# Phage tail assembly protein: a minibinder, edit by edit

Target, phage tail assembly protein from Siccibacter turicensis: MSKENENVVTFESPVKRAGQVIESVTLITPTTGTLRGVSLASVANSDIDALIKVLPRMTMPSLTEQEIAAMGWPDMLALAGKVIGFLSPSSAQ

Binder, starting design: SVEYYIRRLDRALDALEAAIDSGRGSDYETLSALLKGMRELFEARRAVDRNPDDREQRAFIRRMEARFQRLTRRATRLARRRRS

Folding the sequences together gives this model.
């Protein structure tokens, strides 16, 4: 549990696209480009709208905003937890 | 201090539970409270992990993780009833 799959989130409700099923994503480290146009403070505070904007840029394979907005809450919280890990405590400022 | 983060976590989960039990919050407000609780859990876990010999605090964090998971499932169930 503790050190395995640190940056992988496996979904309880896999994301379905035309001809594809995405069961998991890997969260990638944000760069300056990842945060372009999004308030760092809003992301650090786990603002829902900010998370919907940054998660497409932080997931591999990349999820769309629509897919993230439609995601069940446990899966959304799992993704948000990884984002928090990248930004706090020393990274947050 | 570690104890400060542990108390903040406990208060955040108490507040989240009260919000869920009241049934009065919007879906947005409830998800926001869940996200705040998760942030406090993460901060407290990181603080505890800096103390390599504190098994009691690690056990507390594991219990709070389980509590948060139960609250999340309950909140999600209520939100699904509104969507169906």
């Amino acid at each position: 549990m503790s050190k395995e799959n640190e940056n992988v989130v496996t979904f309880e409700s896999p994301v379905k696209r035309a001809g594809q099923v995405i069961e998991s994503v890997t969260l990638i480290t944000p760069t300056t480009g990842t945060l372009r146009g999004v308030s760092l403070a809003s992301v650090a505070n786990s603002d829902i709208d900010a998370l919907i904007k940054v998660l497409p840029r932080m997931t591999m394979p990349s999820l769309t905003e629509q897919e993230i907005a439609a995601m069940g809450w446990p899966d959304m919280l799992a993704l948000a937890g990884k984002v928090i890990g990248f930004l706090s405590p020393s990274s947050a400022q | 201090s570690v104890e400060y983060y542990i108390r903040r976590l406990d208060r955040a989960l108490d507040a989240l539970e009260a919000a869920i039990d009241s049934g009065r919050g919007s879906d947005y407000e409830t998800l926001s409270a869940l996200l705040k609780g998760m942030r406090e859990l993460f901060e407290a876990r990181r603080a505890v992990d800096r103390n390599p010999d504190d098994r009691e605090q690690r056990a507390f964090i594991r219990r709070m993780e389980a509590r948060f998971q139960r609250l999340t499932r309950r909140a999600t169930r209520l939100a699904r009833r509104r969507r169906s």

Every structure and every binding effect described here is the output of a computer model, not a laboratory measurement.

## Alanine 79 to leucine

Problem: The best design so far is the starting design. What happens if alanine 79, in the binder's helix 3, becomes leucine?

Solution: The edit is predicted to be damaging, so the starting design stays the best so far. Ala79 rests against Trp73 of the target. With Leu79 the model no longer settles on a dependable placement, so no new contacts can be read. Leucine is much larger than alanine, and the likely reason is that there is little spare room beside the target's Trp73.

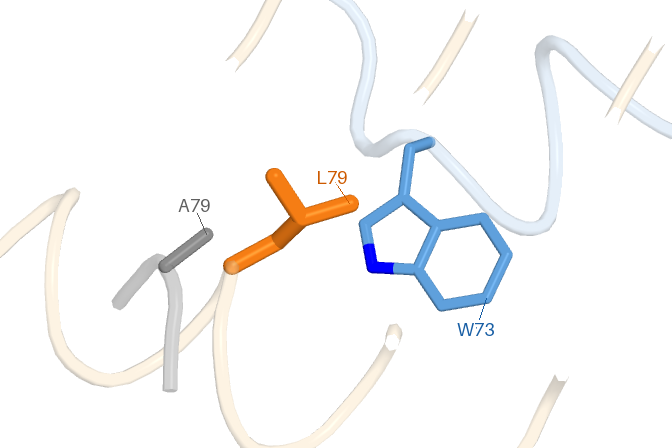
Close-up of alanine 79 to leucine, with the old side chain in gray, the new one in orange and target Trp73 in blue. In every panel, a dashed line is a polar contact in that particular model; only those that persist from model to model count as bonds in the text.

## Leucine 31 to aspartate

Problem: Leucine 31 sits in helix 2 of the binder. Can aspartate take its place?

Solution: No, according to the model: the edit is predicted to be damaging and is not kept. Leu31 lies against the target's Ile48 and Trp73, two largely nonpolar side chains. Asp31 leaves the complex without a trustworthy pose. A negative charge probably suits these neighbours badly, since neither can pair with it.

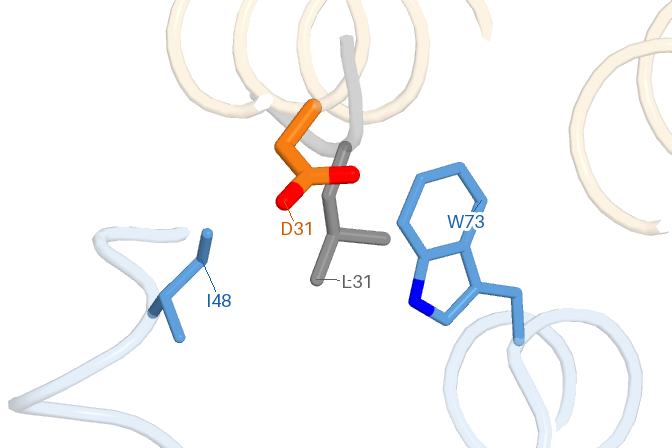
Close-up of leucine 31 to aspartate, the mutant laid onto the earlier design's pose, with target Ile48 and Trp73.

## Leucine 34 to tryptophan

Problem: One turn further along helix 2 is leucine 34. Does a large aromatic side chain, tryptophan, serve better there?

Solution: The modelled interface deteriorates, and leucine 34 stays. In the best design so far, Leu34 touches the target's Trp73 and Leu77. The tryptophan mutant has no reliable predicted placement. Both side chains are nonpolar, so size is the more likely trouble: tryptophan is far bulkier than the leucine it replaces.

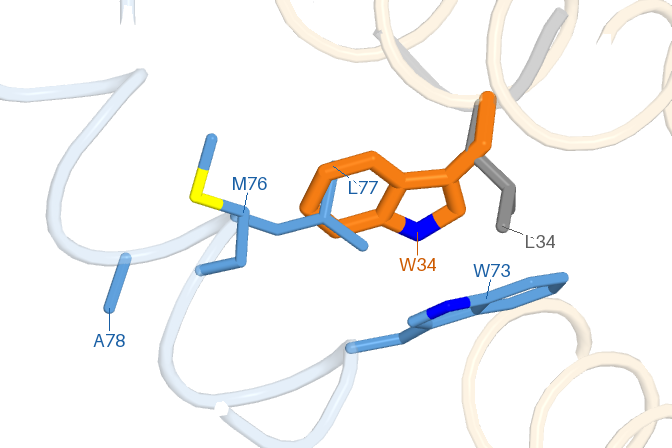
Close-up of leucine 34 to tryptophan, the mutant laid onto the earlier design's pose, with target Trp73, Met76, Leu77 and Ala78.

## Leucine 35 to asparagine

Problem: What if leucine 35, also in helix 2, is exchanged for the polar asparagine?

Solution: This is predicted to be damaging, and the best design so far is unchanged. Leu35 has a broad set of neighbours on the target: Ser46, Ile48, Leu51 and Leu77. With Asn35 the model cannot place the binder with confidence. Three of those four neighbours are nonpolar, so a polar side chain probably gives up favourable packing there.

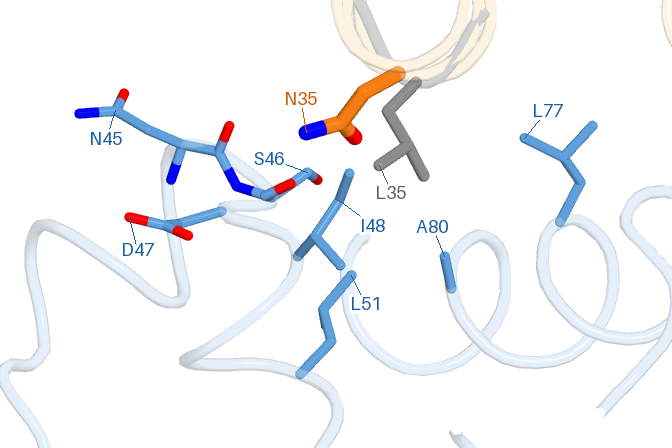
Close-up of leucine 35 to asparagine, the mutant laid onto the earlier design's pose, with target Asn45, Ser46, Asp47, Ile48, Leu51, Leu77 and Ala80.

## Arginine 55 to proline

Problem: Arginine 55 belongs to helix 3. Does changing it to proline matter?

Solution: Hardly; the edit is predicted to be tolerated, and with no clear gain it is not carried forward. Neither Arg55 nor Pro55 has a steady contact with the target. Elsewhere, the binder's Tyr28 gains a hydrogen bond to target Asp49, while Leu35 loses its contact with target Ser46 and Thr76 loses its contact with target Pro74. A position away from the interface would be expected to have little direct effect.

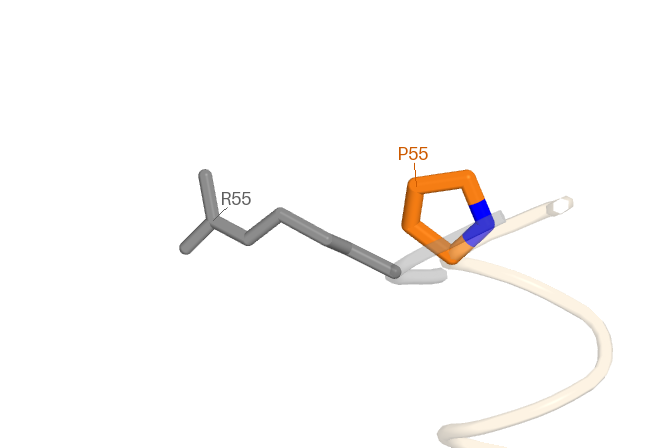
Close-up of arginine 55 to proline, where no target residue is close enough to be drawn.

## Leucine 31 to tyrosine

Problem: Back at leucine 31 in helix 2, is tyrosine, which is aromatic and larger, a workable replacement?

Solution: The edit is predicted to be damaging, and leucine 31 remains. The original side chain sits on target Ile48 and Trp73, whereas the tyrosine mutant yields no pose worth trusting. Tyrosine brings both extra bulk and a polar hydroxyl group, and either may be unwelcome in this nonpolar spot.

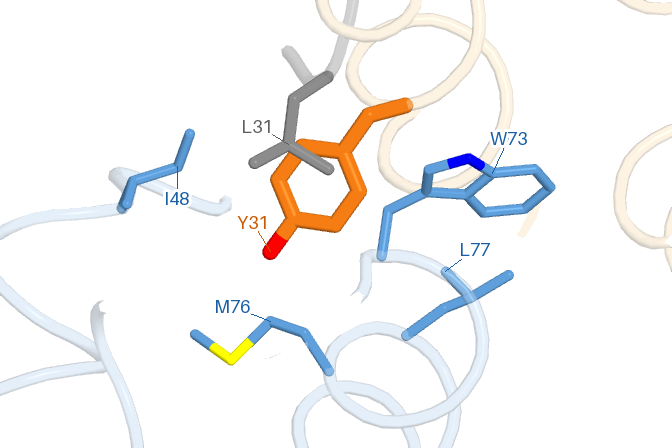
Close-up of leucine 31 to tyrosine, with target Ile48, Trp73, Met76 and Leu77.

## Phenylalanine 68 to isoleucine

Problem: Phenylalanine 68 is in helix 3. Can the smaller, non-aromatic isoleucine stand in for it?

Solution: The modelled interface deteriorates, so phenylalanine 68 is retained. Phe68 packs against Leu77 of the target, and the isoleucine mutant loses its dependable placement. Isoleucine is nonpolar too, which suggests that the size of the aromatic ring, rather than its greasiness alone, is what helps here.

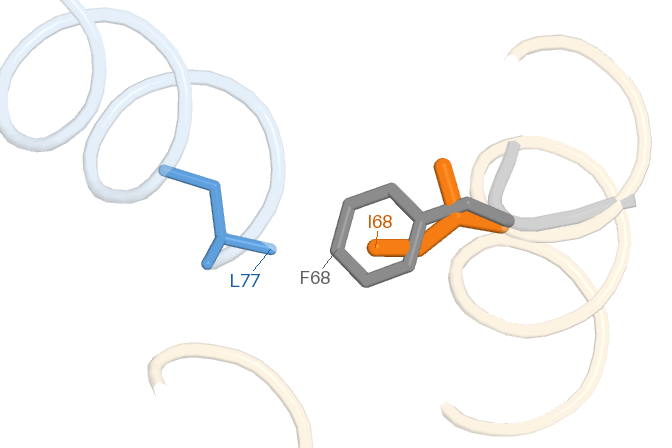
Close-up of phenylalanine 68 to isoleucine, the mutant laid onto the earlier design's pose, with target Leu77.

## Arginine 39 to leucine

Problem: What does the binder lose or gain when arginine 39, in helix 2, turns into leucine?

Solution: It loses, in the model's view: the edit is predicted to be damaging and is set aside. Arg39 makes only glancing contact with the target's Ala44, Asn45 and Ile84, yet the leucine mutant has no confident placement. The contacts are too slight to explain this fully, though the loss of a charged, polar side chain near Asn45 may contribute.

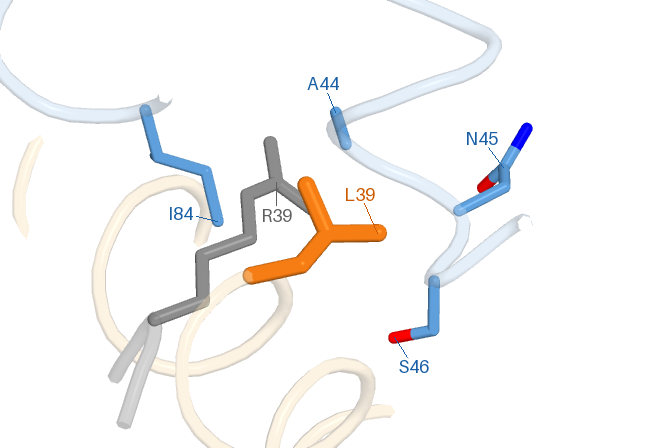
Close-up of arginine 39 to leucine, with target Ala44, Asn45, Ser46 and Ile84.

## Threonine 72 to leucine

Problem: Threonine 72 lies in helix 3. How does the larger, fully nonpolar leucine behave in its place?

Solution: The edit is predicted to be advantageous, and the mutant becomes the best design so far. Thr72 touches target Pro74 and Leu77; Leu72 keeps both and adds Trp73. The binder's Tyr28 also gains a hydrogen bond to target Asp49. The improvement probably reflects a larger nonpolar side chain covering more of a nonpolar patch.

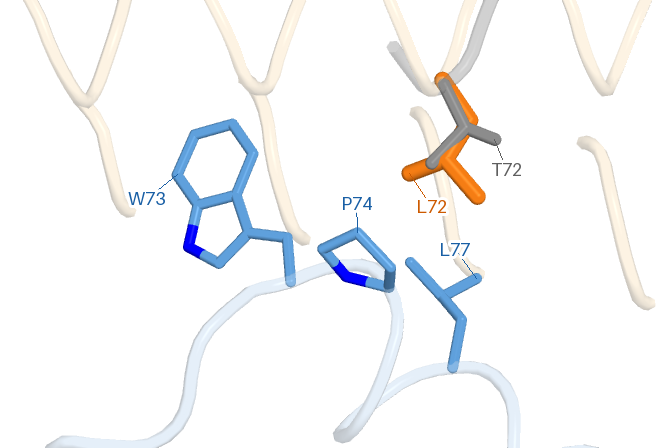
Close-up of threonine 72 to leucine, with target Trp73, Pro74 and Leu77.

## Leucine 31 to valine

Problem: With leucine 72 now in place, can leucine 31 in helix 2 be trimmed to valine?

Solution: The edit is predicted to be strongly damaging and is not kept. Leu31 still packs on the target's Ile48 and Trp73, and the valine mutant gives no pose that can be relied on. Valine is nonpolar but smaller, so it may fill the space less well. The contacts alone do not show why the drop is so large.

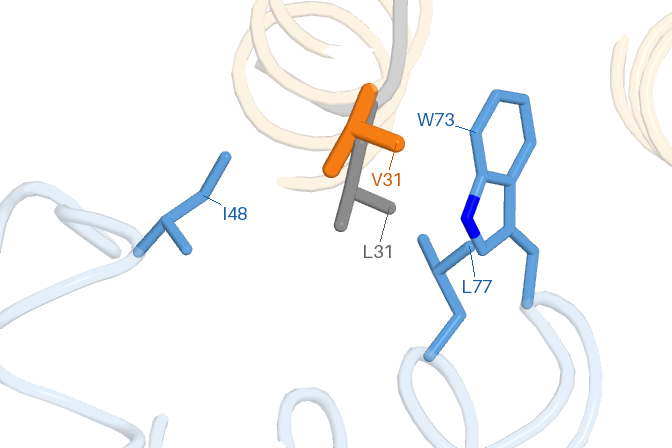
Close-up of leucine 31 to valine, the mutant laid onto the earlier design's pose, with target Ile48, Trp73 and Leu77.

## Arginine 39 to tyrosine

Problem: Leucine has been tried at arginine 39 in helix 2. Does tyrosine, which keeps some polarity, do any better?

Solution: The modelled interface deteriorates badly, and arginine 39 stays. In the best design so far Arg39 packs on target Asn45; Tyr39 leaves the model without a secure placement. Tyrosine and leucine both lack arginine's positive charge, which is one plausible common cause of their poor results.

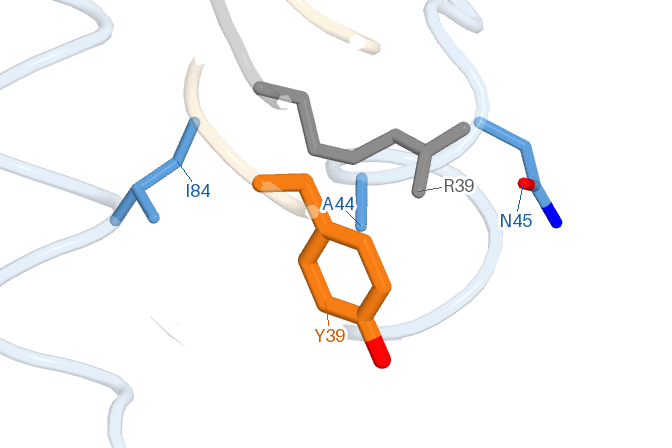
Close-up of arginine 39 to tyrosine, with target Ala44, Asn45 and Ile84.

## Leucine 31 to tyrosine, again

Problem: Leucine 31 to tyrosine was first tested on the starting design. Does the same edit fare differently alongside leucine 72?

Solution: It is again predicted to be damaging, this time strongly, and the best design so far is unchanged. The contacts of Leu31 with target Ile48 and Trp73 give way to a complex with no dependable pose. Tyrosine is larger than leucine and valine smaller, and both do poorly, so side-chain size probably matters here in both directions.

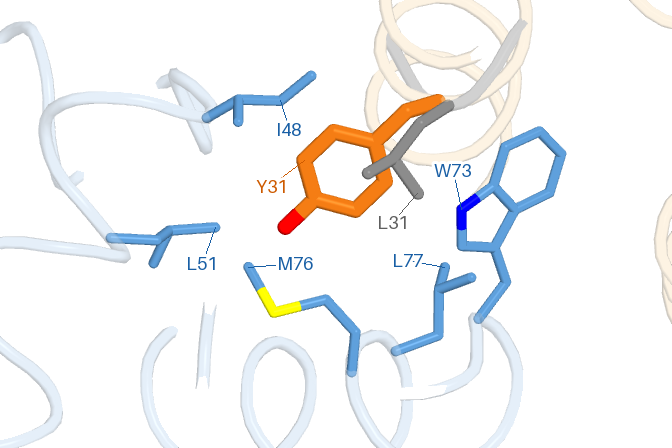
Close-up of leucine 31 to tyrosine on the design with leucine 72, the mutant laid onto the earlier design's pose, with target Ile48, Leu51, Trp73, Met76 and Leu77.

## Threonine 76 to aspartate

Problem: Threonine 76 is in helix 3. What follows from giving this position a negative charge, as aspartate?

Solution: The edit is predicted to be strongly advantageous, and the mutant is the new best design so far. Thr76 packs on target Pro74; Asp76 touches both Pro74 and Trp73. Changes elsewhere are striking: the binder's Arg73 forms a salt bridge with target Glu12, Arg46 a hydrogen bond to target Ser88, and Phe42 packs on target Gly81. These added polar links may account for much of the gain, but the contacts do not show how Asp76 brings them about.

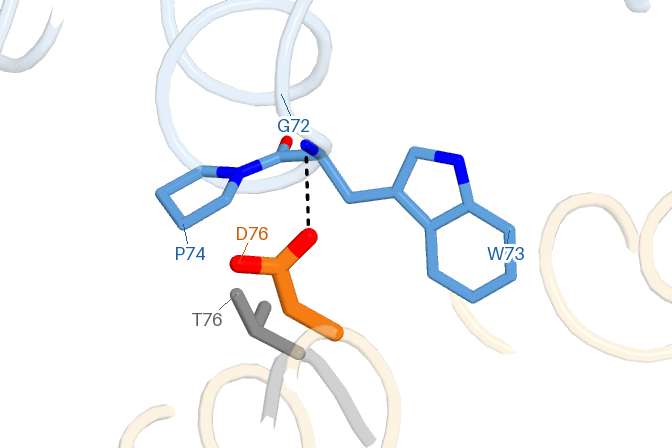
Close-up of threonine 76 to aspartate, with target Gly72, Trp73 and Pro74.

## Methionine 38 to asparagine

Problem: Methionine 38 sits in helix 2. Is a polar asparagine acceptable there?

Solution: More than acceptable: it is predicted to be advantageous, and the mutant becomes the best design so far. Met38 packs on target Leu77, Ala80 and Gly81. Asn38 keeps only Leu77, but its side chain adds a hydrogen bond to that residue's backbone. The binder's Phe42 meanwhile exchanges target Gly81 for Gly85 and Ser88. The new hydrogen bond probably repays the lost nonpolar contact.

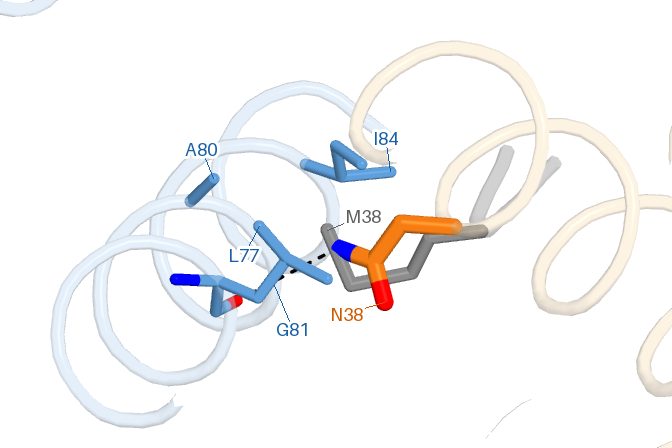
Close-up of methionine 38 to asparagine, with target Leu77, Ala80, Gly81 and Ile84.

## Glycine 25 to alanine

Problem: Glycine 25 is in a loop of the binder. Does adding a single methyl group, as alanine, change anything?

Solution: Very little; the edit is predicted to be tolerated, and it is not carried forward. Neither residue has a steady contact with the target. The binder's Arg39 moves its hydrogen bond from the backbone of target Asn45 to that of Ala44, and Arg46 loses its hydrogen bond to target Ser88. So small a change, away from the target, would be expected to matter little.

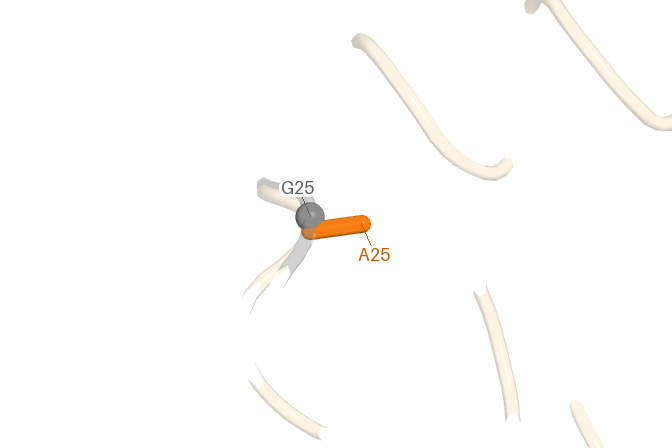
Close-up of glycine 25 to alanine, where no target residue is close enough to be drawn.

## Tyrosine 28 to arginine

Problem: Can tyrosine 28, in helix 2, be replaced by the positively charged arginine?

Solution: The edit is predicted to be tolerated, with no clear change in either direction, so tyrosine 28 stays. Tyr28 packs on target Ile48 and forms a hydrogen bond to target Asp49. Arg28 gives up the packing but forms a salt bridge with Asp49. Opposite charges attract, and this probably offsets the lost nonpolar contact.

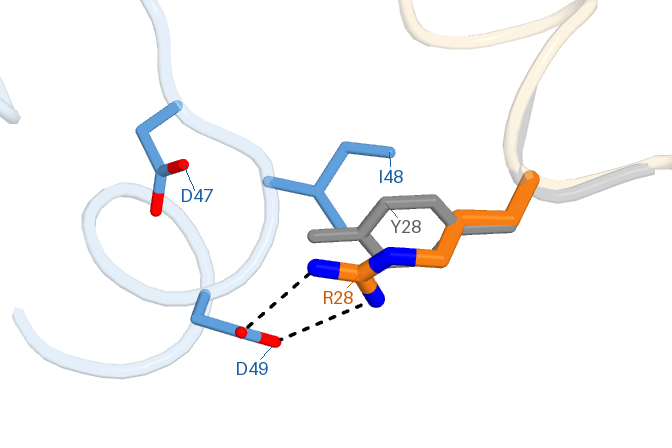
Close-up of tyrosine 28 to arginine, with target Asp47, Ile48 and Asp49.

## Asparagine 38 to leucine

Problem: Position 38, in helix 2, now carries asparagine. Would a nonpolar leucine do more?

Solution: The modelled interface deteriorates, and asparagine 38 is kept. Leu38 packs on target Leu77, Ala80 and Ile84, but the hydrogen bond to the Leu77 backbone is gone. The binder's Leu34 also loses target Leu77, and Phe42 trades target Gly85 and Ser88 for Gly81. Losing the polar link is a likely cause, since more nonpolar contact at position 38 does not make up for it.

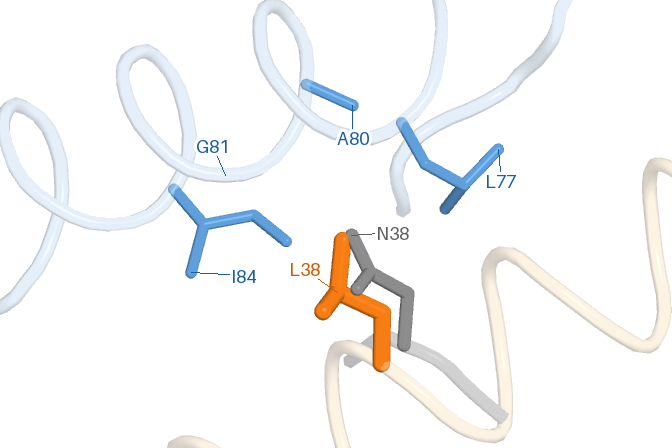
Close-up of asparagine 38 to leucine, with target Leu77, Ala80, Gly81 and Ile84.

## Leucine 31 to methionine

Problem: Methionine is nonpolar and flexible. Is it a fair substitute for leucine 31 in helix 2?

Solution: The edit is predicted to be damaging and is not kept. Met31 actually touches more of the target than Leu31 does, adding Met76 and Leu77 to Ile48 and Trp73. However, the binder's Arg39 loses its hydrogen bond to the backbone of target Asn45, and Arg46 loses its bond to target Ser88. Those polar losses may outweigh the extra packing.

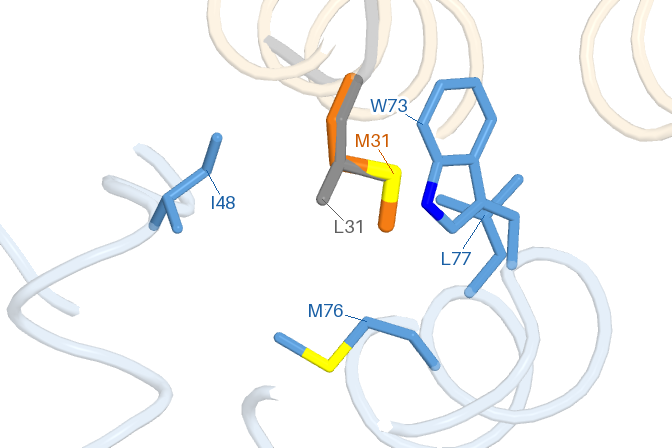
Close-up of leucine 31 to methionine, with target Ile48, Trp73, Met76 and Leu77.

## Glutamate 43 to phenylalanine

Problem: Glutamate 43, in helix 2, has no steady contact with the target. Does phenylalanine make the position useful?

Solution: Not measurably in the model; the edit is predicted to be tolerated, and the best design so far stands. Phe43 does reach target Ser88. The binder's Arg39 shifts its hydrogen bond from the backbone of target Asn45 to that of Ala44, while Arg46 now bonds to the backbones of target Ser88 and Pro89 instead of its earlier bond to Ser88. A small polar serine probably offers an aromatic ring little to gain.

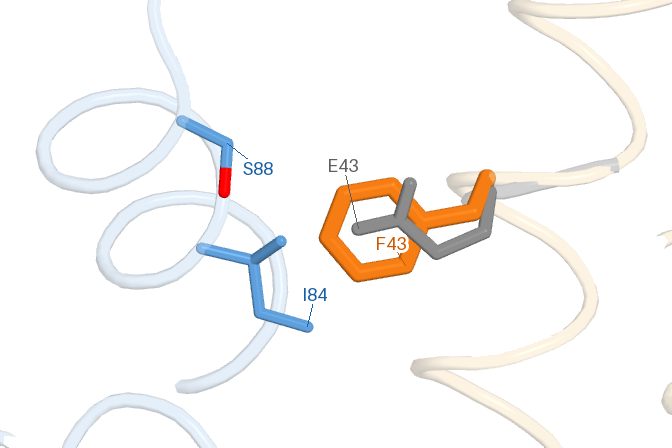
Close-up of glutamate 43 to phenylalanine, with target Ile84 and Ser88.

## The overall best design

The best design of all is the starting design with three edits: threonine 72 to leucine, threonine 76 to aspartate and methionine 38 to asparagine. It is predicted to be far better than the start, with a confident modelled interface.

Final design: SVEYYIRRLDRALDALEAAIDSGRGSDYETLSALLKGNRELFEARRAVDRNPDDREQRAFIRRMEARFQRLLRRADRLARRRRS

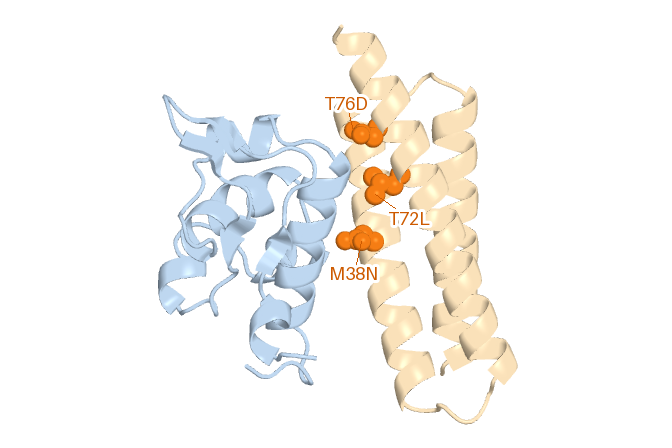
The whole final complex, with the target in pale blue, the binder in pale orange and the side chains that differ from the start as orange spheres.

## What this target wants from a binder

The predictions favor a two-helix surface with a nonpolar centre and a polar edge. At the centre, the binder's Leu31, Leu34, Leu35, Phe68 and Leu72 cover the target's Ile48, Leu51, Trp73, Pro74 and Leu77. Position 31 is the most thoroughly tested: aspartate, tyrosine, valine and methionine all fare worse than leucine, so neither nonpolar character nor extra contact is enough by itself. Positions 34, 35 and 68 have one test each, which favor leucine over tryptophan, leucine over asparagine, and phenylalanine over isoleucine. At 72, leucine is favored over threonine. Position 79 seems to need something small, as alanine is favored over leucine beside the target's Trp73.

Polar side chains earn their place where they find a partner. At position 38, asparagine, with its hydrogen bond to the target's Leu77 backbone, is favored over both methionine and leucine. Arginine is favored at 39 over leucine and tyrosine, near target Asn45. Aspartate at 76 brings a large predicted gain, seen together with the link between the binder's Arg73 and target Glu12, though the cause remains uncertain. Position 28 is more forgiving: tyrosine and arginine both engage target Asp49 and come out about equal.

What the predictions advise against is a charge or polar group buried against Ile48, Trp73 and Leu77 without a partner, and added bulk close to Trp73 unless, as at position 72, there is room for it. Positions 25, 43 and 55 tolerate the single edit tried at each, so they are poor places to look for a stronger predicted interface. The binder's Asp27, Thr30, Phe42, Arg46, Arg73 and Ala75 also touch the target in the final model, but none is edited here, so their importance is still open.